The starting design is a 91-residue helical minibinder that sits against FabZ, a dehydratase of bacterial fatty acid synthesis. Every structure and outcome here is a computed prediction, with no experiment to confirm it.

The target: MIMDVNEILSILPHRYPFMLVDRITELDVEEQKIVGFKNLTFNEPFFQGHFPSEPIMPGVMQLEAMAQIAGILLNKVNDKEGQIAYFMSIDKAKFRRKVVPGDVLRMEIVVTRMRSRMAVVSGKSYVGDELASQADLMFGYGA

The starting binder: SKLQNLIIQLAKIYNIDLEQFLKAMKAGYKELKKGELSDEAIKKIIKDNGLDITVDEFRAAYNDFEFLMEEYSGGMSYDTFFEEEAPLILQ

The two are predicted to dock like this:
């Protein structure tokens, strides 16, 4: 494990109930790659409303979790601290299986394009060996 | 279009008014057509358009603008973009 939650909180501004990353296990600045995890418990705020009769992690929350992990990577790749990244676009989003309480979500992020204040990443999330979601995510930082 | 939306967001990233952003990018393109985009040319563009940014920030913004054109313009020339597309973005 490369980063625990305490170190993640020192890098990301996100806090409960919108903190979706528990740990980082791989971070390679040269290959611009990161792997992080979120353990899903029944106590996650979104399970109460999504859905009361069947707790399912919303697909958009999976994309947000991947975005937070991408933010850690971009913070380490860029020399400029304190930049908040925000979504510019989401492309080719696909959701392949439900993510439920008790699942462990592994998220693998690779930068595919980087410019001055914009980046594009390829994100994939898994439960065990099963792909749960994927998307291309474009971020801007500095506004 | 997607290009239009991304350019609007790019201007916001640099905290530049959209109309002034497009004018500045056009001026940068015209300087590059002459051969290069020098620091002196950039200083003049910044002053002429009332931008509150540095030379380095202008170069960063132009680099990001070029990326959006390369990836999302569908091969539209810069001349066509500034003459035909940019006015539509400002509507």
């Amino acid at each position: 494990m490369i980063m625990d939650v305490n170190e993640i909180l020192s890098i990301l501004p996100h806090r409960y109930p919108f903190m979706l990353v528990d740990r980082i296990t791989e971070l390679d600045v040269e290959e611009q790659k990161i792997v992080g995890f979120k353990n899903l418990t029944f106590n996650e705020p979104f399970f109460q409303g999504h859905f009361p009769s069947e707790p399912i992690m919303p697909g958009v929350m999976q994309l947000e979790a991947m975005a937070q992990i991408a933010g850690i990577l971009l913070n380490k790749v860029n020399d400029k601290e304190g930049q908040i990244a925000y979504f510019m676009s989401i492309d080719k989003a696909k959701f392949r299986r439900k993510v439920v309480p008790g699942d462990v979500l592994r998220m693998e992020i690779v930068v595919t394009r980087m410019r001055s204040r914009m980046a594009v990443v390829s994100g994939k999330s898994y439960v065990g060996d099963e792909l749960a979601s994927q998307a291309d995510l474009m971020f801007g930082y500095g506004a | 279009s997607k290009l239009q939306n991304l350019i609007i967001q790019l201007a916001k990233i640099y905290n530049i008014d959209l109309e002034q952003f497009l004018k500045a990018m056009k001026a940068g393109y015209k300087e590059l057509k002459k051969g290069e985009l020098s620091d002196e040319a950039i200083k003049k563009i910044i002053k002429d358009n009332g931008l509150d940014i540095t030379v380095d920030e202008f170069r960063a913004a132009y680099n990001d603008f070029e990326f959006l054109m390369e990836e999302y313009s569908g091969g539209m020339s810069y001349d066509t973009f500034f003459e035909e597309e940019a006015p539509l973005i400002l509507q």

Two binder helices meet a patch of target strands and loops. Helix 1 lies across the target's Met88 and reaches its Asp91 and Arg117. Helix 4 runs past the target's Arg113, Arg115 and Ser116 and covers Met118, Val120 and Met138. Each substitution below is made in the binder, starting from the running best.

## Ile13Val

The binder's Ile13 rests against the target's Met88, Arg117 and Gly140. Does Ile13Val loosen the predicted hold? No, it is about the same, so Ile13 stays. Valine keeps the Arg117 contacts and loses the other two, but a new backbone hydrogen bond to the target's Ala143 may compensate.

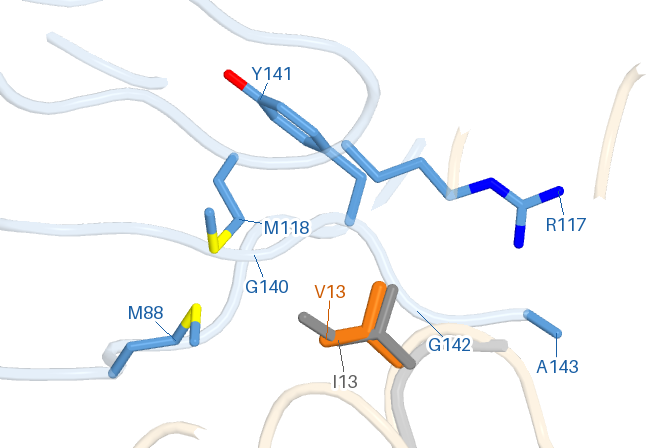
Ile13Val near the target's Met88, Arg117 and Ala143, with the old side chain in gray, the new one in orange and target residues in blue. Each close-up shows one of several predicted models, with close polar atoms joined by dashes; some don't hold up in repeat predictions, and the text doesn't count them.

## Gln9Leu, Lys12Ile and Tyr72Leu

Gln9 hydrogen-bonds to the backbone of the target's Met88, Lys12 grazes its Ala143, and Tyr72 leans on its Met138. Is a variant with Gln9Leu, Lys12Ile and Tyr72Leu a weaker or stronger partner? Far weaker, the prediction says, and no reliable binding arrangement emerges. Losing a hydrogen bond and an aromatic ring could both matter, but their effects cannot be separated.

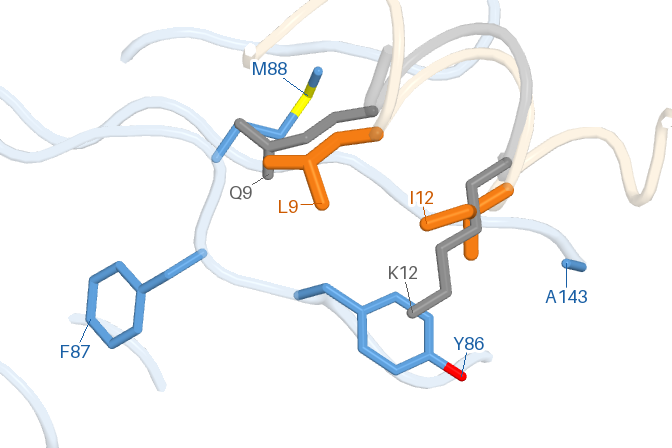
Gln9Leu and Lys12Ile beside the target's Tyr86, Met88 and Ala143.

## Ala60Asp, Asn63Asp and Phe67Tyr

Ala60 and Asn63 hydrogen-bond to the target's Ser116, while Phe67 lies against its Arg113, Arg115, Met118 and Val120. Do Ala60Asp, Asn63Asp and Phe67Tyr improve or worsen predicted binding? They improve it greatly, and this candidate becomes the running best.

Asp60 hydrogen-bonds to the side chain and backbone of the target's Ser116, Asp63 forms a salt bridge with its Arg115, and Tyr67 touches its Arg113, Val120 and Met138. The binder's unchanged Asp64 gains a salt bridge to the target's Arg113, while Gln9 loses its hydrogen bond. Added negative charge plausibly suits this arginine-rich stretch, though the gain belongs to the three substitutions as a group.

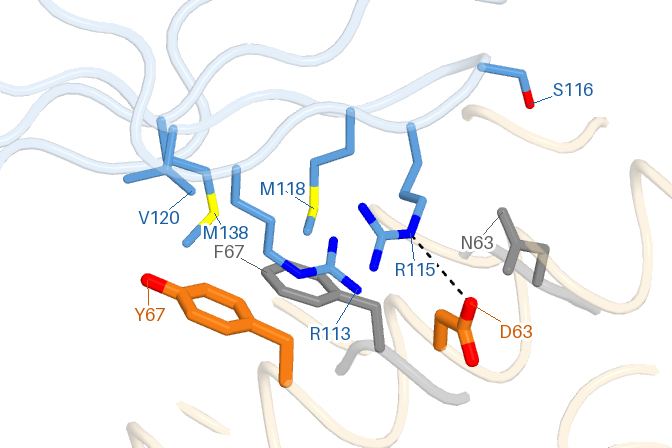
Phe67Tyr and Asn63Asp among the target's Arg113, Arg115, Val120 and Met138.

## Tyr67Ile

Tyr67 now spans the target's Arg113, Val120 and Met138. If we make Tyr67Ile, do we lose predicted affinity? Yes, it falls sharply, and the binder has no dependable placement. A short, branched side chain probably cannot cover the surface that a flat ring does.

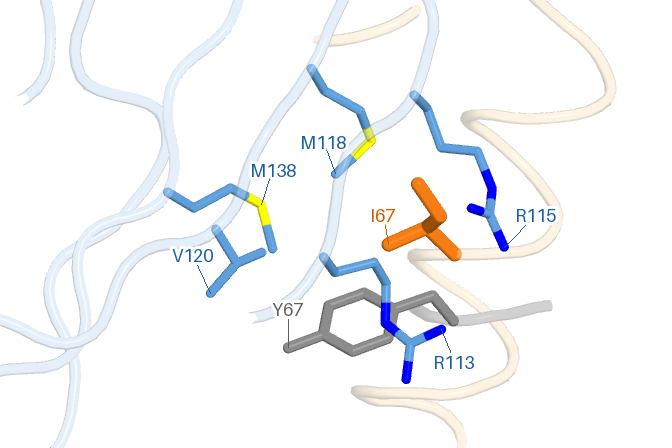
Tyr67Ile facing the target's Arg113, Val120 and Met138.

## Asp60Asn

Asp60 sits against the target's Arg115 and hydrogen-bonds to its Ser116. Does Asp60Asn reduce the modelled hold? Yes, the hold weakens. Asparagine still bonds to the serine, but loses the bond to its backbone and the arginine contact. The two side chains are nearly the same shape, which suggests that the charged carboxylate matters.

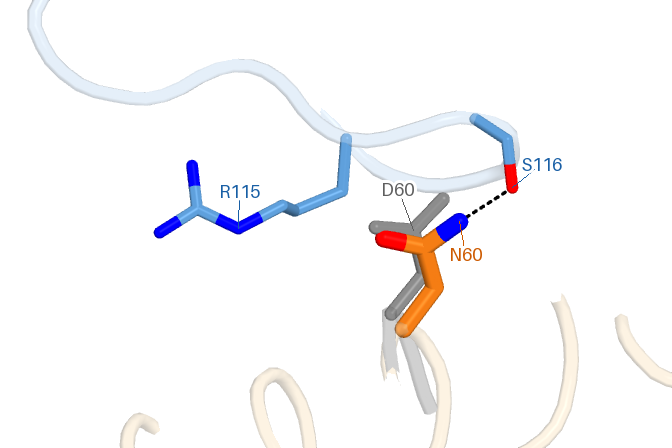
Asp60Asn next to the target's Arg115 and Ser116.

## Asp64Glu

Asp64 pairs with the target's Arg113 and touches its Arg115 and Met118. Is the Asp64Glu variant expected to be a weaker or stronger partner? Much weaker, it appears. Glutamate forms salt bridges with both arginines, and new hydrogen bonds appear elsewhere, yet the binder's Lys2, Leu6 and Asp63 each lose a contact. The extra carbon may nudge the binder out of position, costing more than the added bridge returns.

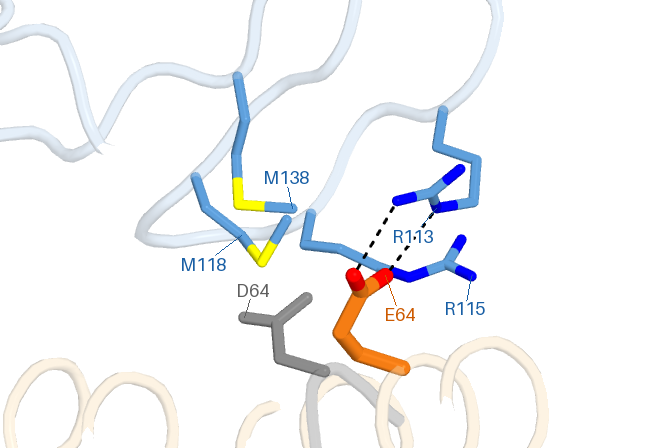
Asp64Glu with the target's Arg113, Arg115 and Met118.

## Asp64Lys

Asp64 remains in the running best, bridged to the target's Arg113. Does Asp64Lys improve or worsen computed binding? It worsens it severely, leaving no trustworthy complex. A long, positive side chain would likely be repelled by the target's nearby arginines.

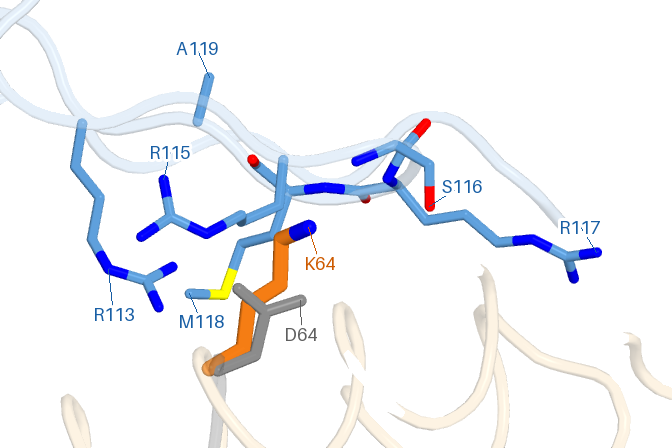
Asp64Lys, laid onto the earlier design's pose, near the target's Arg113, Arg115 and Met118.

## Ile13Trp

In the running best, Ile13 touches the target's Met88 and Arg117. Does Ile13Trp cost predicted affinity? No, affinity rises, and this candidate becomes the running best. Tryptophan keeps the backbone hydrogen bond to the target's Arg117 and spreads across its Tyr86, Met88, Gly140, Tyr141 and Ala143. Valine and isoleucine perform alike here, so the gain probably comes from a ring broad enough to reach surface that neither can cover.

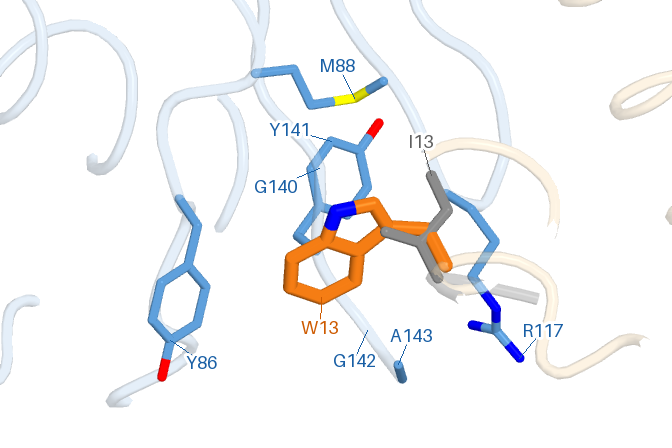
Ile13Trp beside the target's Tyr86, Met88, Gly140, Tyr141 and Ala143.

## Lys2Leu, Leu10Asp and Tyr14Asp

Lys2 bonds to the target's Ser89 and Asp91, Leu10 meets its Met118, and Tyr14 lies along its Arg117. Do Lys2Leu, Leu10Asp and Tyr14Asp weaken the predicted hold? Yes, drastically, and the binder finds no convincing position. The set removes a salt bridge and puts charges where larger, greasier side chains sat, and any of these changes could be responsible.

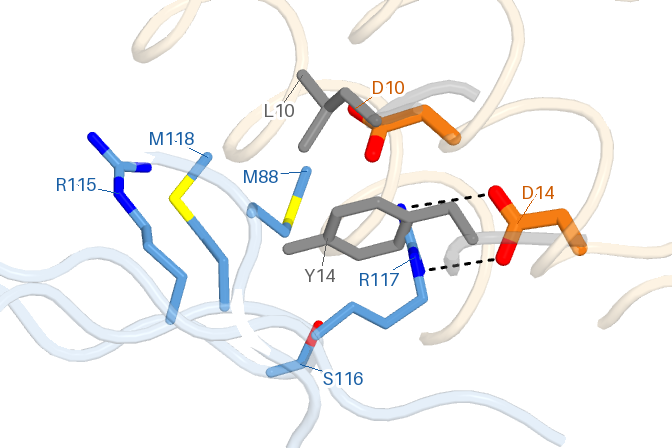
Tyr14Asp and Leu10Asp near the target's Met88, Arg117 and Met118.

## Tyr78Phe

Tyr78, on helix 5, makes no lasting contact with the target. Is the Tyr78Phe variant a weaker or stronger partner in the model? Apparently neither, and the running best stands. Phenylalanine also stays off the interface, so the missing hydroxyl seems to matter little.

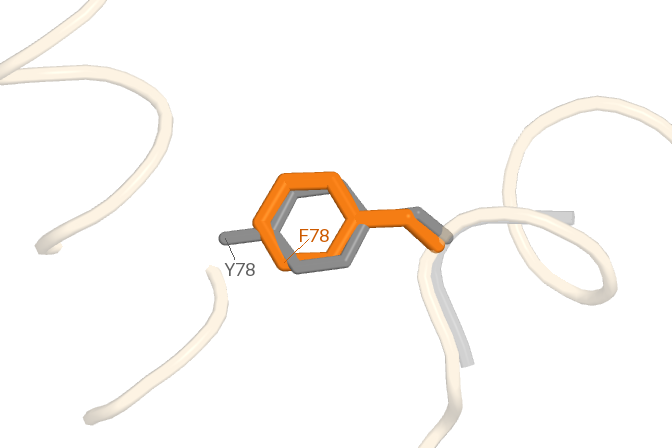
Tyr78Phe, with no target residue close enough to draw.

## Leu88Lys

The binder's Leu88, also on helix 5, has no steady partner on the target. Does Leu88Lys improve or worsen predicted binding? It looks neutral and is not carried forward. The binder's Asp60 settles against the target's Ser116, but the lysine itself makes no regular contact, which may be why its charge is tolerated.

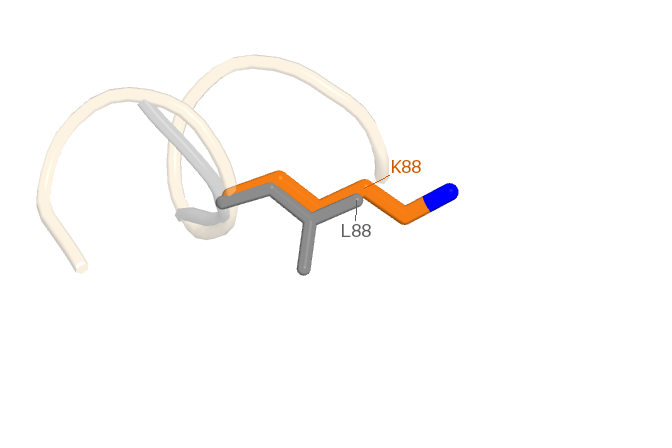
Leu88Lys in the binder, with no target residue near enough to show.

## Glu57Leu

Glu57 forms a salt bridge with the target's Arg117. If we make Glu57Leu, does computed affinity fall? No, it rises, giving a new running best. Leucine gives up the bridge and only brushes the target's Ser116 and Arg117, so the contacts do not explain the gain. Perhaps leucine steadies helix 4, and a bridge at the edge of the interface is worth little.

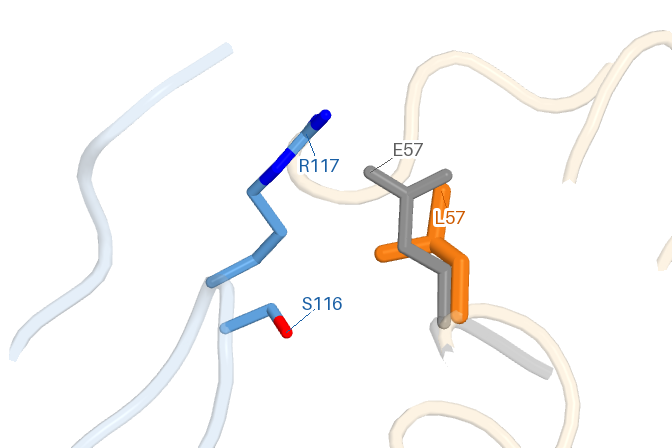
Glu57Leu beside the target's Ser116 and Arg117.

## Leu57Gln

Leu57 makes only glancing contact with the target's Ser116 and Arg117. Does Leu57Gln reduce the expected hold? Yes, it does, so leucine stays. Glutamine just skims the arginine. With both glutamate and glutamine trailing leucine, this position may prefer a nonpolar side chain, though the contacts do not show why.

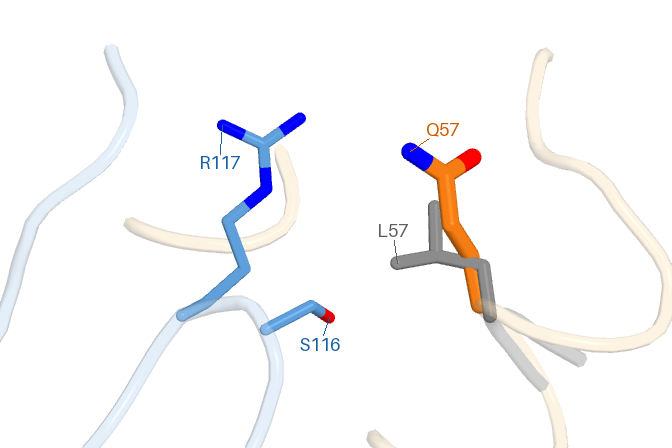
Leu57Gln near the target's Ser116 and Arg117.

## Leu10Ile, Tyr14Gln and Asp60Tyr

Leu10 touches the target's Met118, Tyr14 its Arg117, and Asp60 its Arg115 and Ser116. Do Leu10Ile, Tyr14Gln and Asp60Tyr make a weaker or stronger partner? A far weaker one is predicted, with no well-defined fit. Losing the carboxylate at position 60 is a plausible contributor, given the asparagine result, but the other two changes may share the blame.

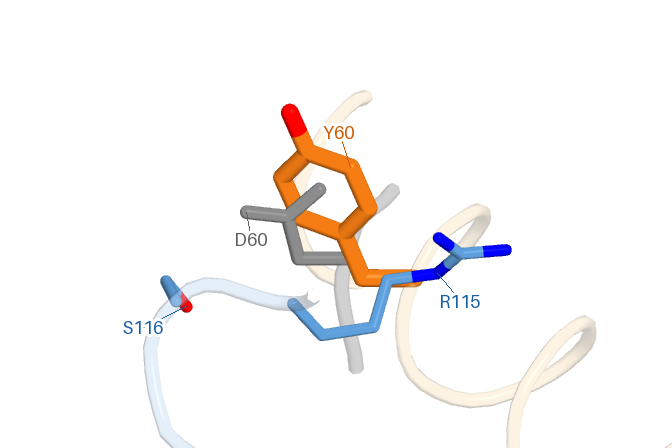
Asp60Tyr facing the target's Arg115 and Ser116.

## Tyr14Arg

The ring of Tyr14 rests on the target's Arg117. Does Tyr14Arg improve or worsen modelled binding? It makes it much worse, and the binder's position becomes uncertain. Aromatic rings stack well against arginine, whereas a new arginine would likely bring repulsion to an already positive loop.

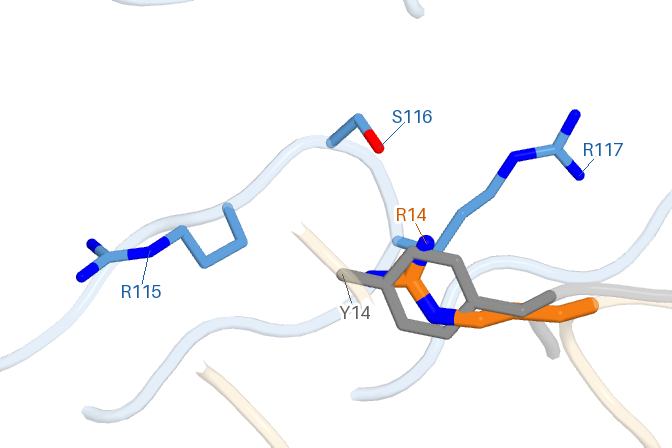
Tyr14Arg alongside the target's Arg115, Ser116 and Arg117.

## Asp64Thr

Asp64 still pairs with the target's Arg113, next to its Arg115 and Met118. Do we lose predicted affinity with Asp64Thr? Yes, a great deal, and no credible complex forms. Threonine is compact but uncharged, while glutamate is charged but longer. Together with the lysine result, this suggests that the position needs both short reach and negative charge.

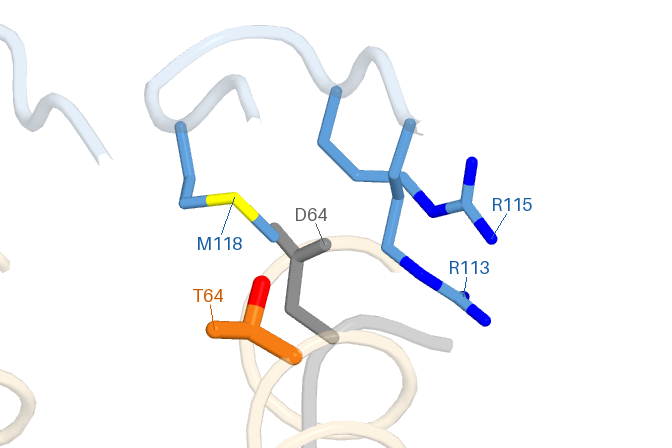
Asp64Thr among the target's Arg113, Arg115 and Met118.

## Lys2Tyr, Leu6Met and Asp63Asn

Lys2 bonds to the target's Ser89 and Asp91, Leu6 nestles against its Met88 and Met138, and Asp63 pairs with its Arg115. Do Lys2Tyr, Leu6Met and Asp63Asn loosen the computed hold? Yes, by a wide margin. Tyr2 hardly reaches the target's Ser89, Met6 keeps only its Met138, and Asn63 makes a backbone hydrogen bond to its Arg113. Two salt bridges and some nonpolar contact vanish together, so no single cause can be picked out.

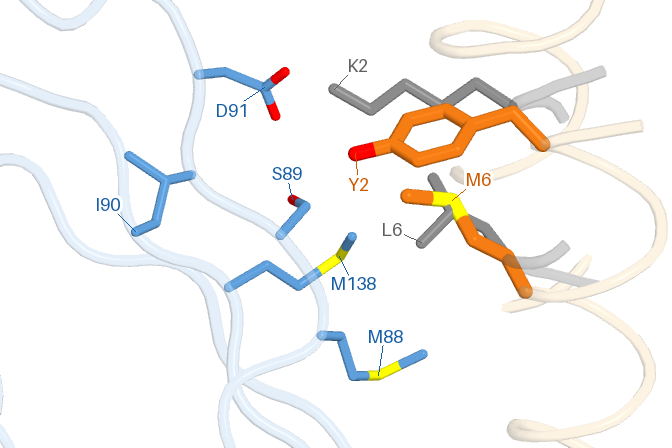
Leu6Met and Lys2Tyr near the target's Met88, Ser89, Asp91 and Met138.

## Leu6Phe, Asp64Tyr and Tyr72Lys

Leu6 touches the target's Met88 and Met138, Asp64 bridges to its Arg113, and Tyr72 rests on its Met138 while hydrogen-bonding to its Asp91. Is a variant with Leu6Phe, Asp64Tyr and Tyr72Lys a weaker or stronger partner? Far weaker in the prediction, with no settled way of binding. Replacing Asp64 could be enough, judging by the other variants there, although it is not isolated in this candidate.

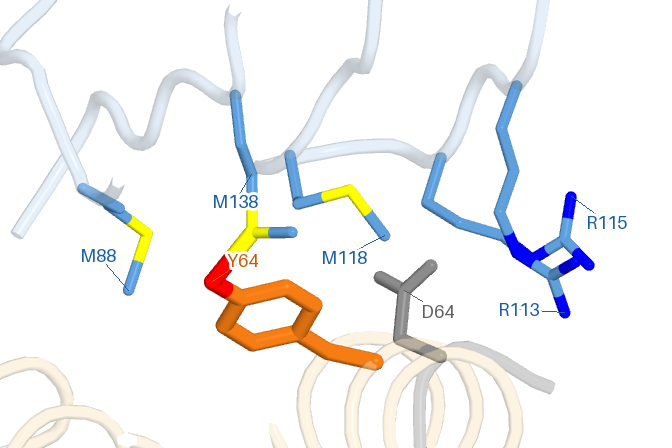
Asp64Tyr with the target's Arg113, Arg115 and Met118.

## The design overall

The best design is the Glu57Leu candidate, which also carries Ile13Trp, Ala60Asp, Asn63Asp and Phe67Tyr. It is predicted to bind far better than the start, with a confidently modelled interface.

Its sequence: SKLQNLIIQLAKWYNIDLEQFLKAMKAGYKELKKGELSDEAIKKIIKDNGLDITVDLFRDAYDDFEYLMEEYSGGMSYDTFFEEEAPLILQ

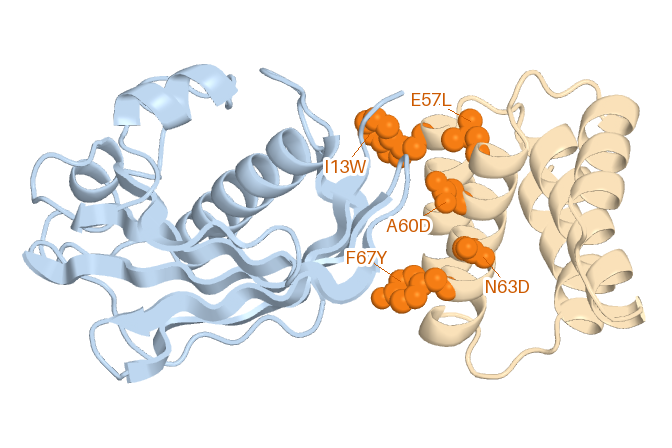
The whole final complex, with the target in pale blue, the binder in pale orange and the side chains that differ from the start as orange spheres.

## What FabZ wants from a binder

The predictions favor aspartates on helix 4, facing the target's Arg113, Arg115 and Ser116. The binder's position 64 is the most demanding of those tested, and aspartate also beats asparagine at 60. Asp63 adds a salt bridge, though it is never changed alone.

They also favor aromatic rings in the binder: tryptophan at 13 to cover the surface around the target's Tyr86 and Met88, tyrosine at 14 against its Arg117, and a ring at 67 over its Arg113 and Val120. Leucine is preferred at binder position 57, for unclear reasons. The binder's Leu6, Leu10 and Tyr72 cover the target's methionines, and Lys2 pairs with its Asp91, but the evidence for keeping them comes only from grouped substitutions.

The changes to avoid, on these predictions, are positive charge facing the target's arginines, a longer or neutral side chain at binder position 64, and the loss of a ring at 14 or 67. The two positions tested on helix 5 appear to make little difference.